The target is a helix-turn-helix domain-containing protein from Tsukamurella, and the sequence shown may be just one domain of it.

Target: MTTSSLGAPRVLLSAKQLEQRYGISVNTWRYWRQCGTGPAAVVLGKRKILYDVDVVERWIAARSEQETA

Starting nanobody: QVQLQESGGGLVQAGGSLRLSCAASRSINDIVLINWYRQPPGMQRELVATITKPGFIKYADSVKGRFTISRDRARNTVYLQMNSLKPEDTGVYYCNAIELNEETGQLKTYWGQGTQVTVSS

Predicted complex (target, then binder):
């Protein structure tokens, strides 16, 4: 097990849990992943796809910030 | 396409309160996140509070228990109630909205022009 000096636990969410939290549909998370354009995912085995909340939030901010009002 | 206008800033003594408003030019129903940021003098912009489309709310640790974000969908407005203000809360406060077009997968951000909050000791 690799530990960092700041060792805070990761919060990992499924696409359904992301939908509940942000209102972005499961189909949209799947679409982004299929296109290779979504946030980095954590893959457990061959079938379980989870997302680190901090990674998701940084990805949303970065992707959306290129648009100025 | 969304215009955001902050209001409610001003000069207040420490311990005081202000209520900021962020009025959107159209319905906020397609907005997946609305954020309040602040930029203290000489520092980078920092996230203060978030409200998401389903109503998940998150605060920076420095403001928990003192600040409350809320939303009025009928008025297309998000509020930040700021109580027990401290000099370190001084800065320009910006609202930010993130829109998702689910047909295209496009995320777009919109920023207001900011409102100044100054807390004197």
């Amino acid at each position: 097990m690799t530990t960092s000096s700041l060792g805070a636990p990761r919060v990992l969410l499924s696409a359904k849990q992301l939908e509940q939290r942000y209102g972005i549909s499961v189909n949209t998370w799947r679409y982004w992943r299929q296109c290779g354009t979504g946030p980095a995912a954590v893959v457990l085995g061959k079938r379980k796809i989870l997302y680190d909340v901090d990674v998701v939030e940084r990805w949303i901010a970065a992707r959306s910030e290129q648009e100025t009002a | 396409q969304v215009q955001l206008q902050e209001s409610g800033g001003g000069l207040v003594q420490a311990g005081g309160s202000l209520r900021l408003s962020c009025a959107a030019s159209r319905s906020i129903n397609d907005i997946v996140l609305i954020n309040w940021y602040r930029q203290p003098p000489g520092m980078q912009r920092e996230l203060v509070a978030t409200i998401t489309k389903p109503g998940f709310i998150k605060y920076a640790d420095s403001v928990k228990g003192r600040f409350t974000i809320s939303r009025d969908r009928a008025r297309n407005t998000v509020y930040l109630q700021m109580n027990s203000l401290k000099p370190e809360d001084t800065g320009v406060y910006y609202c930010n909205a993130i829109e998702l077009n689910e047909e295209t997968g496009q995320l777009k951000t919109y920023w207001g022009q900011g409102t100044q909050v100054t807390v004197s000791s």

Positions are counted sequentially along each chain, without antibody numbering. All structures and binding effects described here come from computation, not experiment.

The site spans the target's helical R21 and Y22, a loop from G23 to S25, then T28, W32 and a helix near the C-terminus. Of the nanobody's three binding loops, CDR1 rests on Y22 and I24, CDR2 on R21 to G23, and CDR3 reaches from I24 across W32 to that late helix. Mutations are always in the nanobody. Each variant is built on the best design so far, called the reference, and compared with it.

## Variant 1

What follows from P to L at position 54 in CDR2, with I to E at 98 and L to F at 107 in CDR3? Predicted binding is far weaker. The pose shifts: L54 trades the target's Y22 for Q20, F107 adds I24, and the binder's T109 loses its packing. E98 hydrogen-bonds to the target's S64 but places a charge against nonpolar I60, a possible cost.

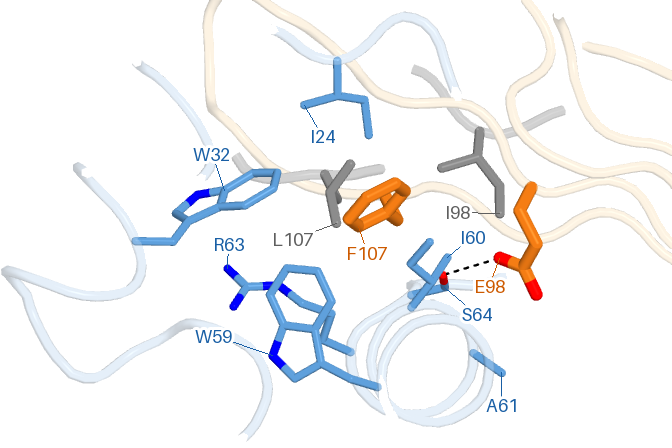
L107F and I98E near the target's W32, I60 and S64, with old side chains gray, new ones orange and target residues blue. These views use one predicted model apiece and draw its polar contacts as dashes; the description keeps to bonds found in a majority of the models.

## Variant 2

How does CDR3 take I to E at position 98, L to V at 100 and T to M at 109? The variant ranks far lower, with no reliable pose. Shortening L100 may loosen its packing on the target's I24 and W32, and a charge again replaces I98 beside I60.

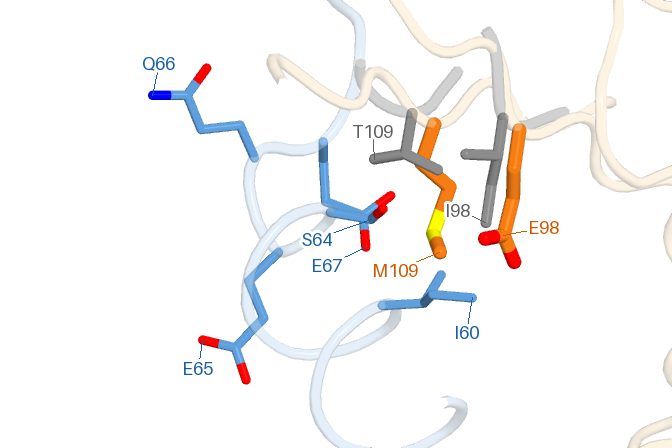
T109M and I98E with the target's I60, S64 and E65.

## Variant 3

What about L to F at position 107, K to R at 108 and T to N at 109, all in CDR3? Computed binding goes up, and this becomes the reference. F107 keeps leucine's contacts with the target's W32, W59, I60, R63 and S64, and adds packing and a backbone hydrogen bond to E67. N109 exchanges E65 for T68, while R108 remains peripheral. An aromatic ring plausibly suits this tryptophan-lined surface, although variant 1 shows it is no guarantee.

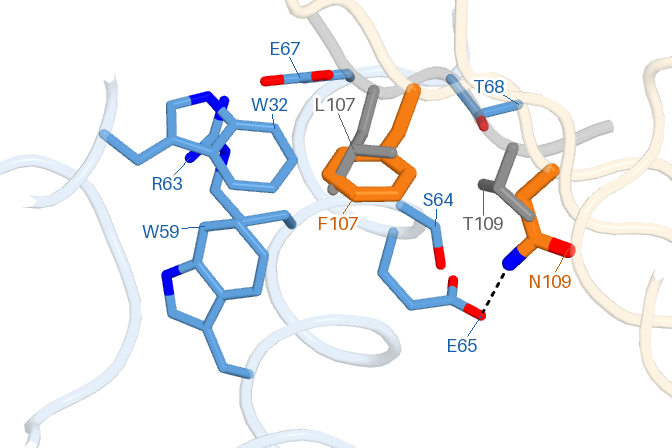
L107F and T109N with the target's W32, W59, E67 and T68.

## Variant 4

What happens with K to F at position 53 in CDR2, plus E to P at 102 and F to L at 107 in CDR3? The variant falls far behind in the prediction, and its placement is uncertain. Proline cannot supply the side-chain hydrogen bonds that E102 makes to the target's S25 and T28, which may matter more than restoring the original leucine.

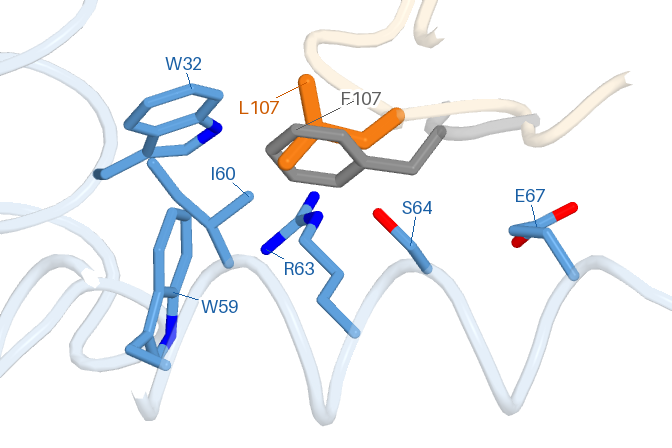
F107L with the target's W32, W59 and I60.

## Variant 5

How do V to I at position 32, T to K at 52 and E to N at 102, one per loop, fare? They are predicted to weaken binding greatly, and no dependable pose emerges. Lysine may be too long for T52's place against the target's R21 and Y22, and asparagine may fall short of S25 and T28.

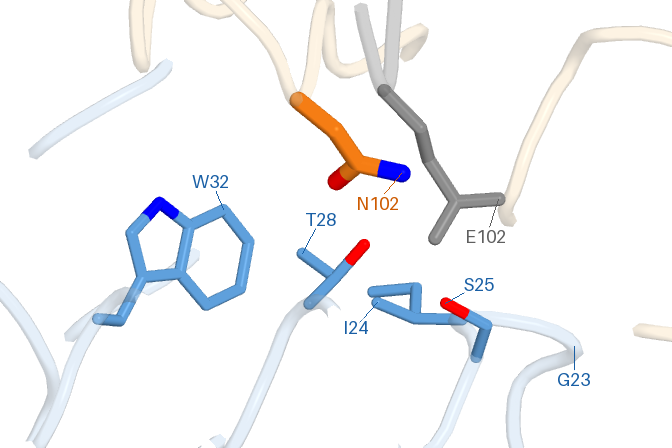
E102N laid onto the earlier pose, with the target's S25 and T28.

## Variant 6

What comes of L to F at position 33 in CDR1, with K to R at 53 and F to G at 56 in CDR2? Computed binding drops sharply. F33 reaches the target's I60 and R53 bonds to the G23 backbone, but the binder's I98 loses I60 and F107 loses E67. Glycine also gives up F56's packing on R21, a plausible cost since rings lie well against arginine.

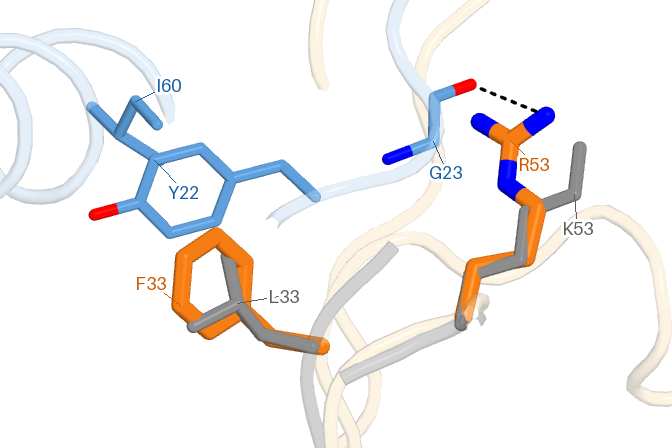
L33F and K53R with the target's Y22, G23 and I60.

## Variant 7

Where do F to Y at position 56, F to Y at 107 and N to R at 109 leave the design? It ranks much lower, without a trustworthy pose. The added hydroxyls may fit poorly where the phenylalanines pack, on the target's R21 and around W32, while R109 could be repelled by nearby R63.

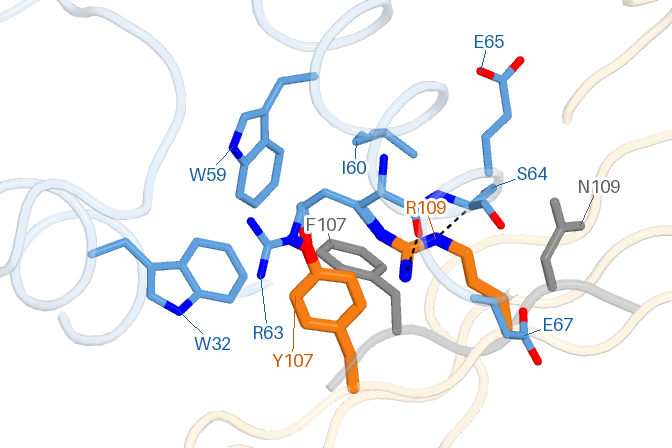
F107Y and N109R with the target's W32, R63 and S64.

## Variant 8

What is the effect of V to S at position 32 in CDR1, with P to L at 54 and F to W at 56 in CDR2? Predicted binding is much weaker, and the pose is unresolved. Serine offers the target's I24 less nonpolar surface than valine, and two larger side chains may crowd R21.

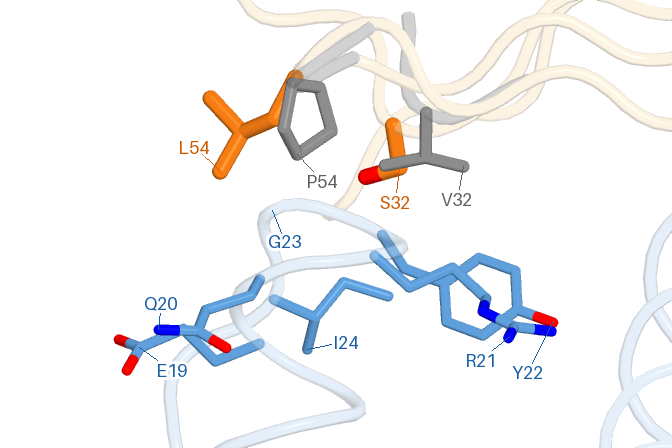
P54L and V32S with the target's R21, Y22 and I24.

## Variant 9

How does CDR3 respond to E to W at position 102, R to M at 108 and N to H at 109? Computed binding goes far down. In a shifted pose, W102 has no lasting contact, forfeiting the hydrogen bonds to the target's S25 and T28. H109 keeps S64 but loses T68, and M108 only grazes E67. The lost polar anchors probably contribute.

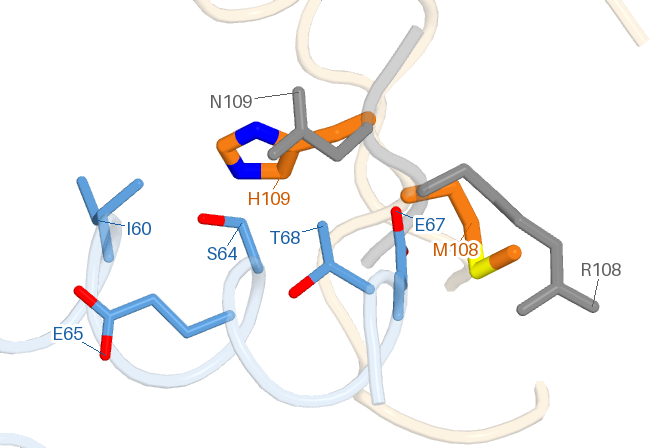
N109H and R108M with the target's S64, E67 and T68.

## Variant 10

And T to Y at position 52 in CDR2, with R to K at 108 and N to Y at 109 in CDR3? This variant ranks far lower. Y52 still meets the target's Y22 but loses the hydrogen bond to the R21 backbone. Y109 moves from T68 to R63, and K108 sits clear. The bulky rings may drive the accompanying pose shift, which separates the binder's I98 from I60.

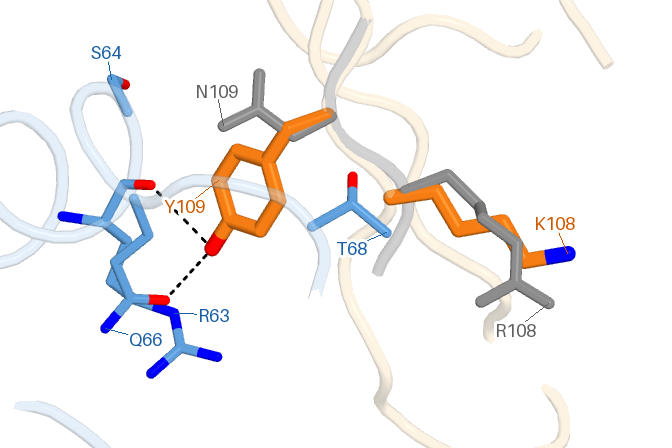
N109Y and R108K with the target's R63, S64 and T68, the old binder laid onto the new pose.

## Variant 11

What do T to S at position 52 and F to I at 56 in CDR2 do alongside Q to R at 106 in CDR3? They come out far behind in the prediction, with no convincing pose. Serine keeps threonine's hydroxyl but lacks its methyl, and isoleucine has no flat ring, so packing on the target's Y22 and R21 may suffer.

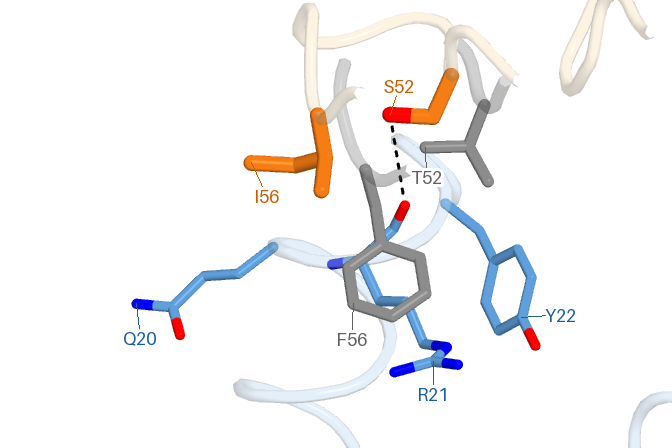
T52S and F56I with the target's R21 and Y22.

## Variant 12

What if CDR3 receives L to F at position 100, G to A at 105 and F to V at 107? Predicted binding weakens greatly, and the binder cannot be placed reliably. Valine is probably too small for F107's broad patch around the target's W32 and W59. Alanine may also restrict the backbone where G105 bonds to R63. F100's own effect cannot be separated.

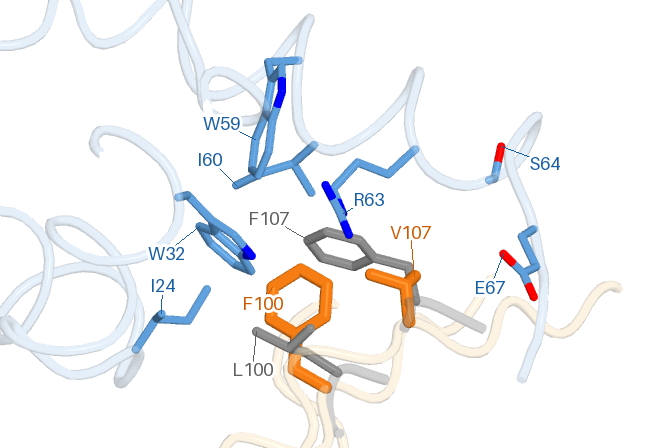
F107V and L100F with the target's I24, W32 and W59.

## Variant 13

How about L to F at position 33 in CDR1, with L to P at 100 and Q to G at 106 in CDR3? The variant ranks much lower. P100 loses the target's I24 and scarcely reaches W32, while G106 stays marginal. As in variant 6, F33 gains I60 and the binder's I98 loses it, suggesting that the ring displaces its neighbor.

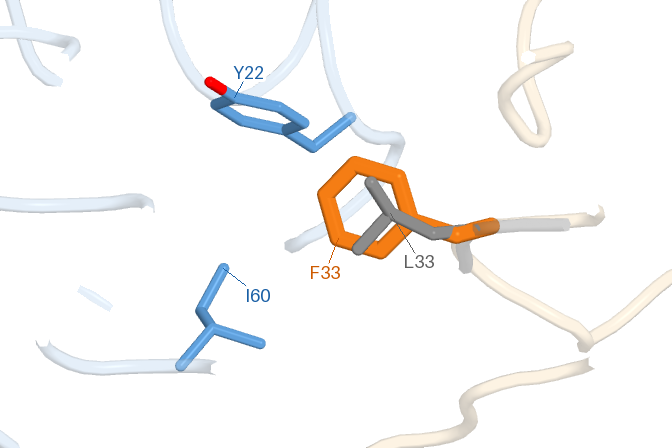
L33F with the target's Y22 and I60.

## Variant 14

What results from F to W at position 56 in CDR2, with G to Q at 105 and F to Y at 107 in CDR3? Computed binding falls steeply. W56 still lies on the target's R21, and Q105 trades R63 for Y31 and W32. Y107, however, keeps only R63, and leaving the nonpolar patch is the likeliest cost.

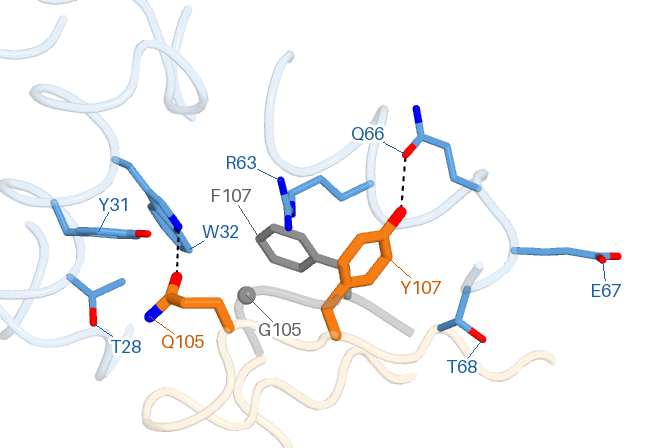
F107Y and G105Q with the target's Y31, W32 and R63.

## Variant 15

How do F to L at position 56, G to A at 105 and F to L at 107 compare? They come out far behind in the prediction. L56 retains the target's R21, and A105 turns to Y31 and W32. L107 holds only W32 and W59, and the binder's N109 loses its bond to T68. Leucine covers more in the starting design, so the change at 105 may share responsibility.

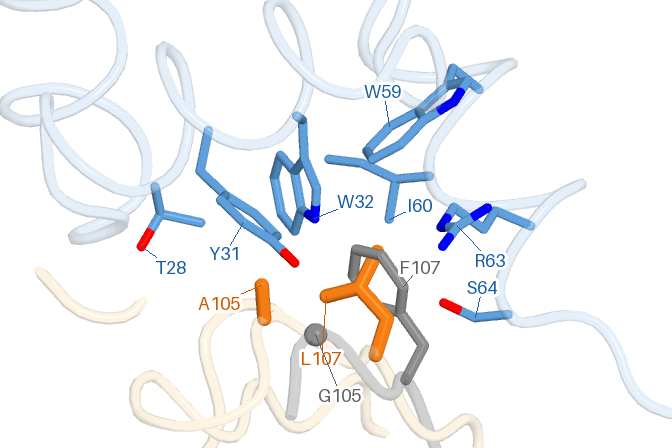
F107L and G105A with the target's Y31, W32 and W59.

## Variant 16

What follows V to Y at position 32, F to G at 56 and I to L at 98, one per loop? Predicted binding is far weaker, with no credible pose. Tyrosine may crowd the target's I24, glycine leaves R21 less covered, and leucine may fit I60 and S64 differently.

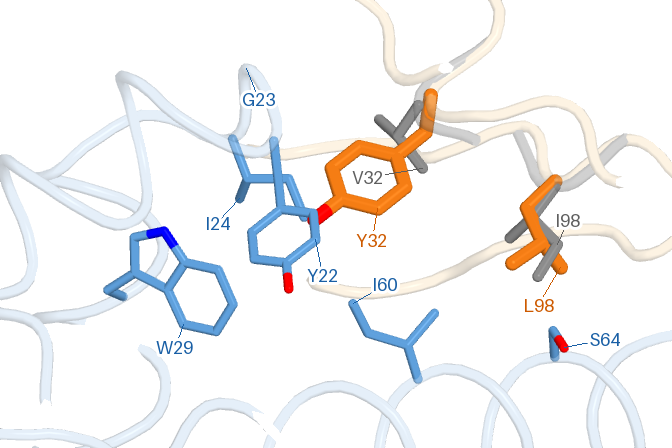
V32Y and I98L laid onto the earlier pose, with the target's I24, I60 and S64.

## Variant 17

What about P to A at position 54 in CDR2, with L to F at 100 and Q to K at 106 in CDR3? This variant ranks higher and becomes the reference. Unlike proline, A54 has a backbone NH, and it gains a backbone hydrogen bond with the target's R21. L54 forms one too in variant 1, so that bond alone is not enough. F100 adds T28 to I24 and W32, and K106 packs on E67, where opposite charges may help. No single mutation can be credited.

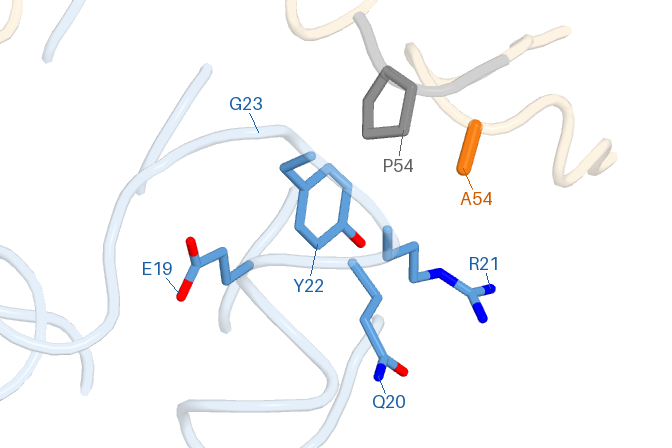
P54A with the target's R21, Y22 and G23.

## What the target favors

Variant 17 is the best overall, with a confidently modelled interface and predicted binding far stronger than at the start. It combines its own three mutations with the three from variant 3.

Final nanobody: QVQLQESGGGLVQAGGSLRLSCAASRSINDIVLINWYRQPPGMQRELVATITKAGFIKYADSVKGRFTISRDRARNTVYLQMNSLKPEDTGVYYCNAIEFNEETGKFRNYWGQGTQVTVSS

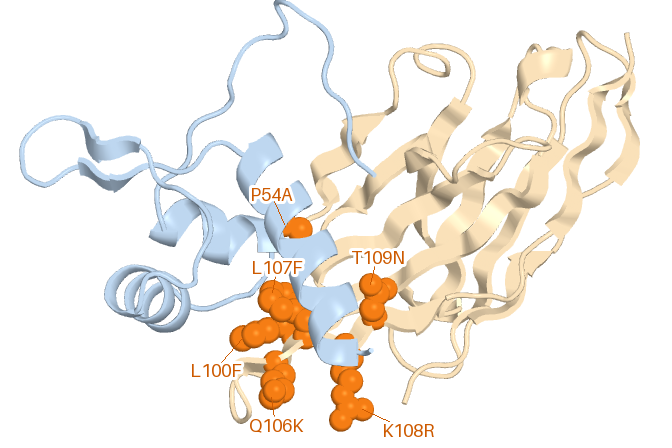
The final complex, target pale blue and binder pale orange, with side chains changed from the start as orange spheres.

Because mutations come in groups, the preferences for single positions are inferences. The predictions favor a nonpolar CDR3 core: phenylalanines at 100 and 107 over the target's I24, W32 and W59, with I98 against I60. Around it they favor polar anchors, with the binder's E102 bonding to S25 and T28, N109 to S64 and T68, and K58 forming salt bridges with D54 and E57.

At the target's R21 and Y22, they favor the binder's compact V32, L33, T52 and A54, plus a phenylalanine ring at 56. They disfavor designs with a charge at 98, less bulk at 100, valine or tyrosine at 107, large residues at 33, 52 or 109, or any tested replacement of E102 or G105.